An antibody against an arginine-rich face of an L,D-transpeptidase

One arginine stands out on this face of a Synechococcales L,D-transpeptidase: it sits in a loop, where four heavy-chain residues of the starting antibody Fv meet it. All structures and binding outcomes here are computed, with none measured.

Target sequence: MSAPDAHASTQTSAGSQLVDTKQGVAVATPASDEAPGGRELVLDRRQRRLLVLENGQEIRRFPVAVGMPGWETPVGRFEVMELRTNPVWQHPANGRLIPPGPANPLGSRWIGFYRDCKGRRGFNGQEHLVVQGCVTAGFHGTPNRASVGQAVSHGCVRLYDEHVQALYNLVQLGTPVTVLP

Starting antibody: VH: EVQLLESGGGVVQPGGSLRLSCAASGFTFSKVEMNWVRQAPGRGLEWVSAINPVRGLTYYADSVKGRFTISRDNSKNTLYLQMNSLRAEDTAVYYCAKDGDYEDEYGALISMAYWGQGTLVTVSS VL: DIVMTQSPLSLPVTPGEPASISCRSSQSLGGEEIHVEADWYLQKPGQSPQLLIYLTSNRASGVPDRFSGSGSGTDFTLKISRVEAEDVGVYYCMQNMVSPFTFGQGTRLEIK

Folding the sequences together gives this model.
Amino acid sequence: MSAPDAHASTQTSAGSQLVDTKQGVAVATPASDEAPGGRELVLDRRQRRLLVLENGQEIRRFPVAVGMPGWETPVGRFEVMELRTNPVWQHPANGRLIPPGPANPLGSRWIGFYRDCKGRRGFNGQEHLVVQGCVTAGFHGTPNRASVGQAVSHGCVRLYDEHVQALYNLVQLGTPVTVLP
Amino acid sequence: EVQLLESGGGVVQPGGSLRLSCAASGFTFSKVEMNWVRQAPGRGLEWVSAINPVRGLTYYADSVKGRFTISRDNSKNTLYLQMNSLRAEDTAVYYCAKDGDYEDEYGALISMAYWGQGTLVTVSS
Amino acid sequence: DIVMTQSPLSLPVTPGEPASISCRSSQSLGGEEIHVEADWYLQKPGQSPQLLIYLTSNRASGVPDRFSGSGSGTDFTLKISRVEAEDVGVYYCMQNMVSPFTFGQGTRLEIK
């Protein structure tokens, strides 16, 4: 990664580093046996709650941790683009891998909805590199239950682990995600 | 300082209507979910209705659905409960309650953290 | 609907002794188990309810540390390590994860 202003970001979402070392049955496991038409997620960062709507009506809500000031969870309209059970976490500074388990900062599920790589290109003098240093955000569990309800993350949305498991079963690839200001 | 002040309670005959108001101050009213909770004399708390700033969603207990309508006027910082087709079992003190907000001292964002003093509704013939 | 069931409903306590109140959530018609979190409220005589504990174990601002909450999933407990005279009132557990939001029946704590 070279120029951070134009082609790479030195800013990463702490606890959002995901390494796919798990051999899943599929890239994404459907969140439920019934593909949910009209189901969407709405994140209210101010009230630190995630709403699951089906045909415009709330069917579930969850308390969440959101990004701290200066590390806000991205605002806008997105969609679920990545689903992982029992993810491996890679430390962003030293590359060490933490396997699934109680020490893993992602808990038992990862539901990715944001990835920005367009401004993160590296140039080493000979070639352009793409995708390195991408900024990501997603919903995931946490070993730190005290953080839920707080603005303490580096952009990702943390749920109690049992809640992220329930959420995982309610969503699928393409499920709309709205993050409110 | 958060303040919630209910008004509009009174005595009404069965089948009648009444509109409760809750004047709010000390927080950004338009950004917070607001609730009505009631307590029949000598009885426990019963959640009645909520209105969420997200998409203007409204929620009702089964006991009042179709008869009560929650609304808010963000320009007046006022929450309302329109109660129609009132029954004897609707007799209660009605409280206005505010969910927590990250700007609040308590930070309890999914909990009814602040309550008014209540207004009494009596439905009797 | 999620039903919140408290036990006991009446709790006479000698001052200075501990008290414990339990709360259990379930679907009213035996539906799939849904895991919630419990909030706890105290209504002192003649007053509006006040928040004590949110998200099962977090004390609200200004609540003495003799109050603690615990539990997970469907079973929740409020404990008072040493009851004081000012703790008299009715304690309610509550869930607001699934609409309609629901309170327990209340536990009346009294000094004996």

Numbering is sequential along each chain. Antibody residues are marked heavy-chain or light-chain, and all others are the target's. The loop arginine is Arg46, and Arg48, Arg49 and Arg61 lie on nearby strands. Each variant is compared with the baseline, the best design so far.

The first variant changes heavy-chain asparagine 52 to arginine and valine 54 to lysine, both in CDR-H2. Its predicted binding is judged far worse. The valine rests against Val42, Asp44, Leu51 and Leu180, whereas the lysine keeps only Leu180 and hydrogen-bonds to the Pro181 backbone. The arginine, replacing a marginal contact, reaches Leu51 but brings positive charge near Arg61. Either edit could be costly.

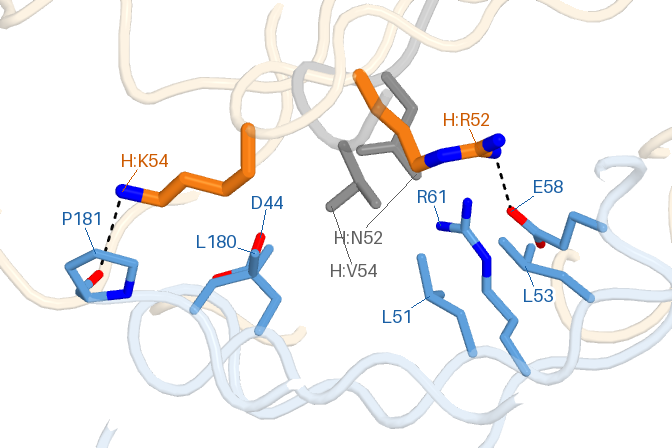
Heavy-chain Arg52 and Lys54 near Leu51, Arg61 and Leu180, with old side chains gray, new ones orange and target residues blue. In every panel, a dashed line is a polar contact in that particular model; the text counts only contacts that most of the models share.

Heavy-chain valine 54 to glutamine, alone, is expected to make binding much weaker. No reliable bound arrangement emerges. The mostly hydrophobic patch probably suits a compact nonpolar side chain better than a long polar one.

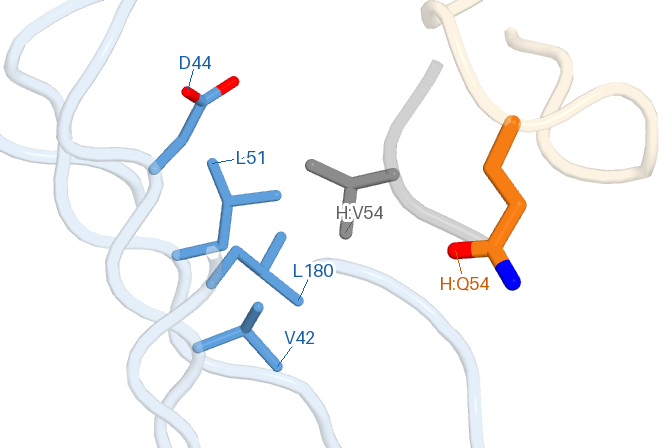
Heavy-chain valine 54 to glutamine, overlaid on the baseline pose beside Val42, Leu51 and Leu180.

Heavy-chain lysine 31 to leucine with light-chain leucine 55 to isoleucine gives, by the model's reckoning, a weaker binder. The CDR-H1 leucine still lies against Arg46, and the CDR-L2 isoleucine keeps Pro63 while adding Tyr160. Hydrogen bonds shift around Arg46 and Gln47, but the contacts offer no clear cause.

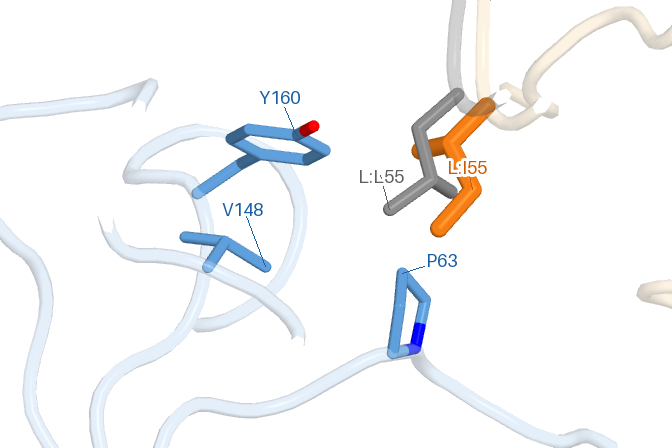
Light-chain leucine 55 to isoleucine, with Pro63 and Tyr160.

For heavy-chain glutamate 103 to tryptophan with light-chain histidine 35 to glutamate, the prediction is a loss of affinity. The CDR-H3 salt bridge to Arg46 goes, and the tryptophan finds no lasting partner. The CDR-L1 glutamate, like the histidine, only grazes Glu162, though now with a like charge. Their effects cannot be separated.

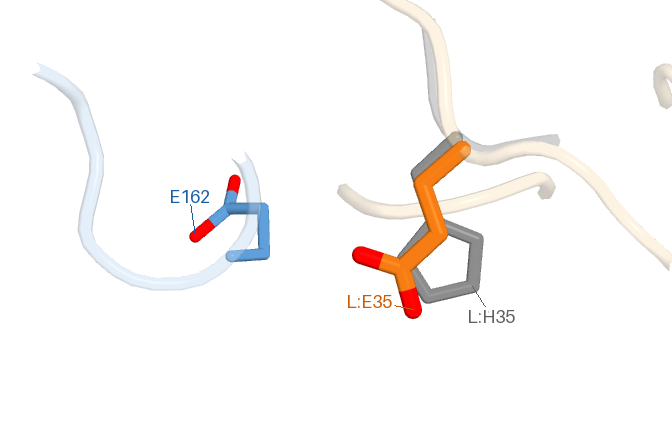
Light-chain histidine 35 to glutamate, near Glu162.

The model says heavy-chain glutamate 33 to phenylalanine with light-chain asparagine 96 to glycine greatly weakens the interface. It cannot place the antibody with confidence. The CDR-L3 asparagine merely brushes Arg61, but the CDR-H1 glutamate forms salt bridges with Arg49 and Arg61, making its lost charge the likelier cause.

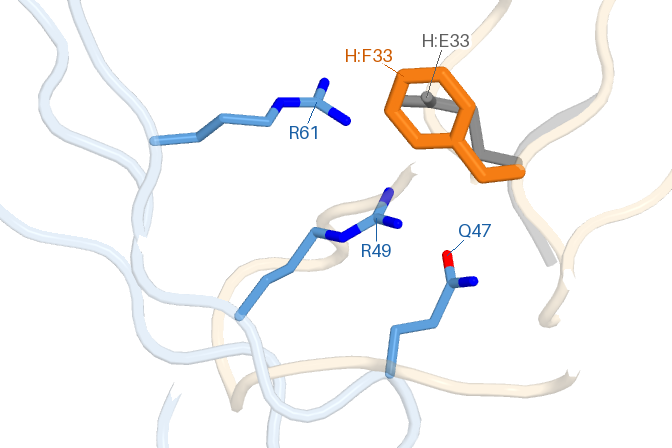
Heavy-chain glutamate 33 to phenylalanine, overlaid on the baseline pose beside Arg49 and Arg61.

With heavy-chain tyrosine 102 to glutamate, predicted binding improves, and this variant becomes the baseline. The CDR-H3 tyrosine lies against Arg46 and Arg48, the glutamate against Arg46 only. No new salt bridge appears, so the contacts leave the gain unexplained; shedding the bulky ring may help.

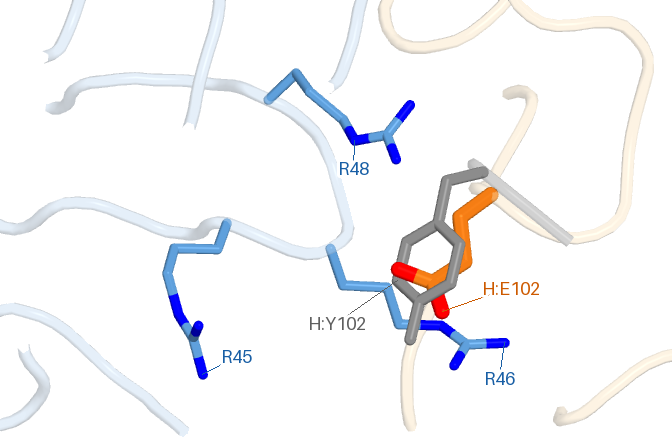
Heavy-chain tyrosine 102 to glutamate, among Arg45, Arg46 and Arg48.

The next variant changes heavy-chain arginine 55 to threonine and light-chain phenylalanine 101 to arginine. Its modelled binding is judged worse. The short CDR-H2 threonine gives up a salt bridge to Glu40, and heavy-chain Val54 loses Asp44 and Leu51. In CDR-L3, a ring lying against Arg61 becomes a potentially repelling charge.

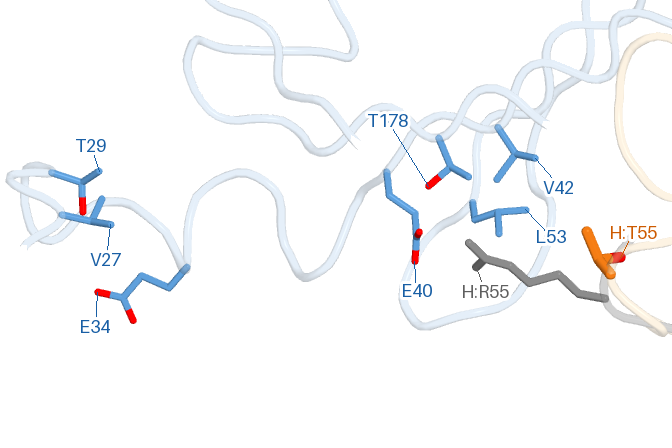
Heavy-chain arginine 55 to threonine, with Glu40, Val42 and Leu53.

There is reason to expect that heavy-chain glutamate 102 to proline with serine 111 to glycine makes binding stronger. Both edits enter the baseline. The proline touches Arg48 as well as Arg46, so this position evidently needs no charge. Heavy-chain position 111 makes no stable contact either way. Both edits may reshape CDR-H3, and neither can take the credit alone.

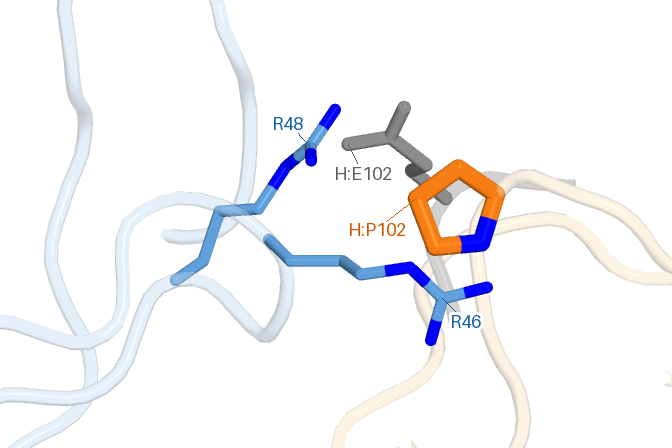
Heavy-chain glutamate 102 to proline, with Arg46 and Arg48.

Heavy-chain arginine 55 to glutamine with glycine 100 to isoleucine gives a much weaker binder, by the model's estimate. The Glu40 salt bridge disappears, leaving the glutamine skimming Val42 and Leu53. The isoleucine loses the glycine's faint contact with Gln47 and may restrict the CDR-H3 backbone.

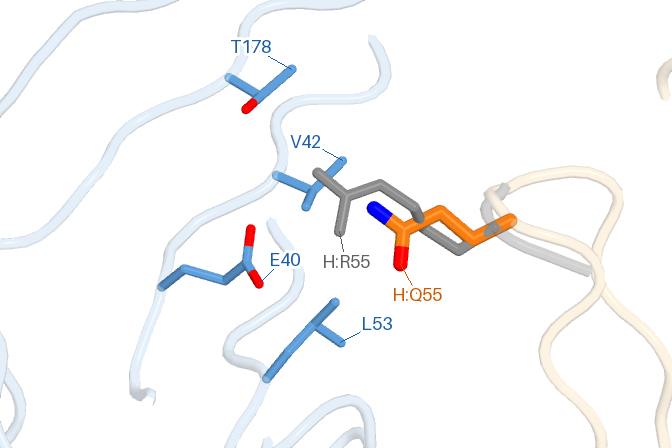
Heavy-chain arginine 55 to glutamine, with Glu40, Val42 and Leu53.

For heavy-chain arginine 55 to glycine with light-chain phenylalanine 101 to proline, the predicted outcome is lower affinity. The former contacts with Glu40 and Arg61 vanish without replacement. Heavy-chain Val54 also leaves its patch, suggesting that the neighboring arginine helps seat CDR-H2.

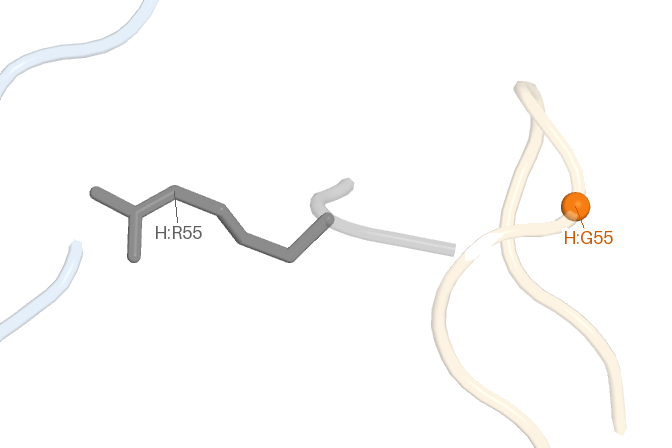
Heavy-chain arginine 55 to glycine, with the old binder overlaid on the new pose and no target residue close enough to draw.

The model indicates that heavy-chain tyrosine 59 to phenylalanine weakens the interface. The CDR-H2 ring still rests on Glu58, but its hydrogen bonds to Glu58 and Arg61 are gone. Only a hydroxyl is removed, so those bonds probably account for the difference.

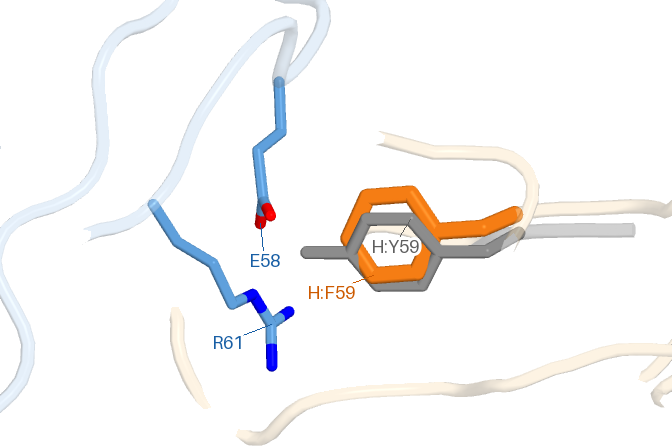
Heavy-chain tyrosine 59 to phenylalanine, with Glu58 and Arg61.

With heavy-chain asparagine 52 to proline and leucine 57 to arginine, predicted binding weakens sharply. No dependable docking results. Both original residues sit lightly against Leu51 and nearby residues. Proline may distort CDR-H2, or arginine may sit poorly beside Leu51 and Leu53.

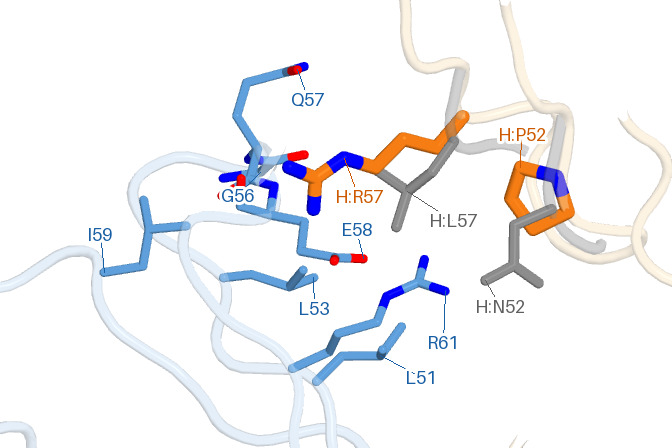
Heavy-chain asparagine 52 to proline and leucine 57 to arginine, overlaid on the baseline pose near Leu51, Leu53 and Arg61.

The light-chain phenylalanine 101 to leucine variant is judged worse in predicted binding. Leucine fails to keep the contact with Arg61. Hydrophobicity alone seems insufficient here, plausibly because an aromatic face can reach and lie flat against the arginine.

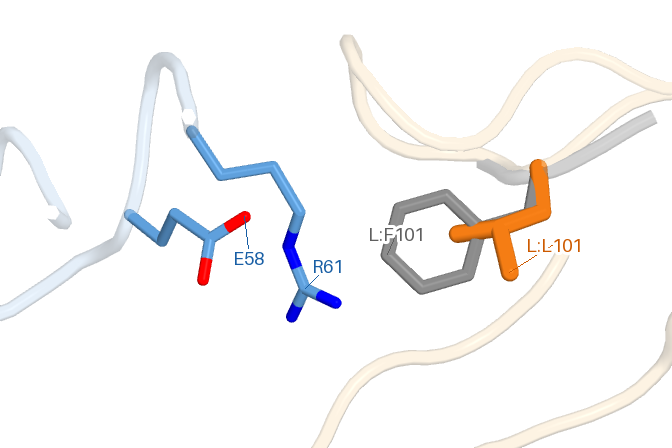
Light-chain phenylalanine 101 to leucine, near Glu58 and Arg61.

Heavy-chain isoleucine 110 to tyrosine with light-chain leucine 29 to isoleucine is expected to make binding stronger. The baseline takes both edits. Where the CDR-H3 isoleucine touches only Pro63, the tyrosine spans Arg48, Pro63 and Gly149 and hydrogen-bonds to the Arg48 backbone. The light-chain position stays clear of the target, so the tyrosine is the likelier contributor, though it is not tested alone.

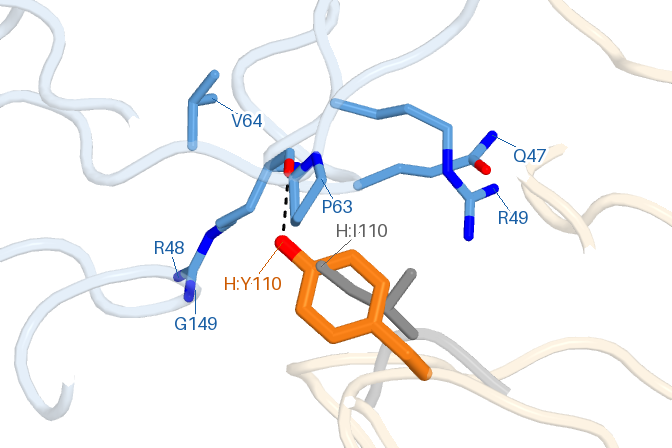
Heavy-chain isoleucine 110 to tyrosine, with Arg48, Pro63 and Gly149.

Heavy-chain glutamate 103 to alanine with leucine 109 to lysine gives, by the model's reckoning, about as good a binder as the baseline, which stays unchanged. The alanine touches Arg46 without the salt bridge, and the lysine meets Gly149 as the leucine does. That bridge appears dispensable, unless the lysine compensates.

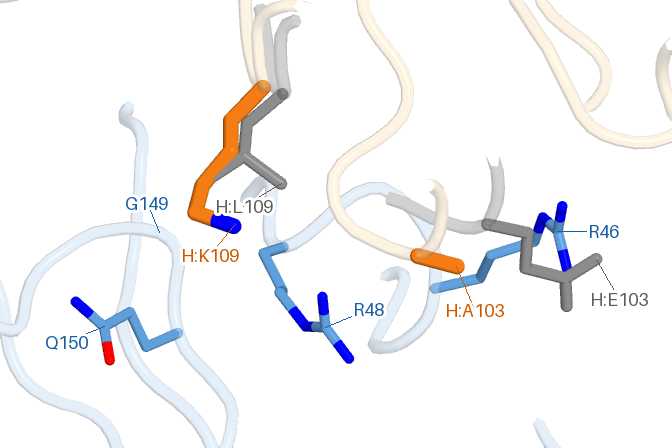
Heavy-chain glutamate 103 to alanine and leucine 109 to lysine, with Arg46 and Gly149.

For heavy-chain leucine 57 to asparagine with glutamate 103 to glutamine, the prediction is a large loss of affinity. The glutamine lets go of Arg46, the asparagine loses the leucine's slight contact with Leu51, and heavy-chain Tyr59 loses its hydrogen bond to Arg61. Since the alanine variant manages without the salt bridge, a disturbed CDR-H2 is a plausible cause.

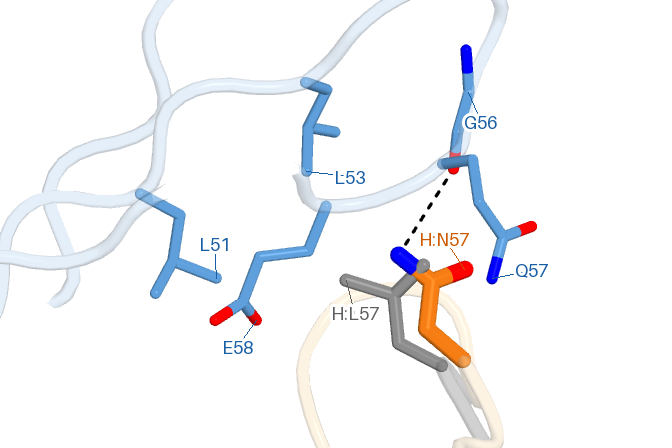
Heavy-chain leucine 57 to asparagine, with Leu51, Leu53 and Glu58.

The best design carries heavy-chain Pro102, Tyr110 and Gly111 and light-chain Ile29. Its interface is modelled with confidence, and its predicted binding is far better than the starting antibody's.

Final antibody: VH: EVQLLESGGGVVQPGGSLRLSCAASGFTFSKVEMNWVRQAPGRGLEWVSAINPVRGLTYYADSVKGRFTISRDNSKNTLYLQMNSLRAEDTAVYYCAKDGDPEDEYGALYGMAYWGQGTLVTVSS VL: DIVMTQSPLSLPVTPGEPASISCRSSQSIGGEEIHVEADWYLQKPGQSPQLLIYLTSNRASGVPDRFSGSGSGTDFTLKISRVEAEDVGVYYCMQNMVSPFTFGQGTRLEIK

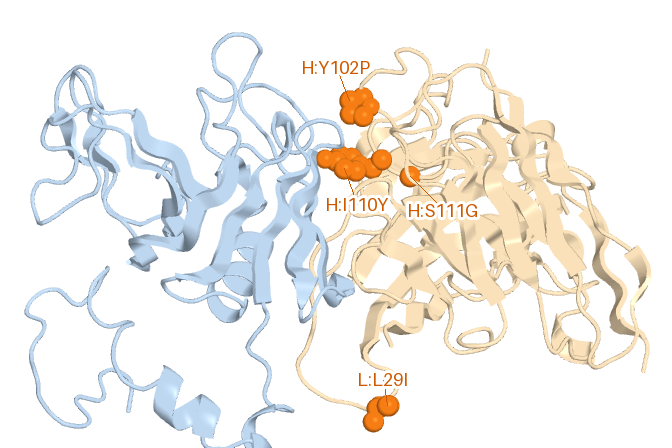
The final complex, with the target pale blue, the antibody pale orange and changed side chains as orange spheres.

The predictions favor a binder that surrounds Arg61 with an aromatic ring at light-chain 101, a tyrosine hydroxyl at heavy-chain 59 and, less certainly, a carboxylate at heavy-chain 33. They also favor a compact hydrophobic residue at heavy-chain 54, against Leu51 and Leu180. Heavy-chain Arg55, paired with Glu40, and heavy-chain Leu57 look worth keeping, though neither is edited alone.

CDR-H3 offers the room for predicted gains, with proline at heavy-chain 102 and a tyrosine at heavy-chain 110 spanning Arg48, Pro63 and Gly149. Heavy-chain Asp99 and Asp101 pair with Arg49 and Arg46 but remain untested. The predictions disfavor positive charge beside Arg61, long polar side chains on the hydrophobic patch, and stripping away the ring or hydroxyl that meets Arg61.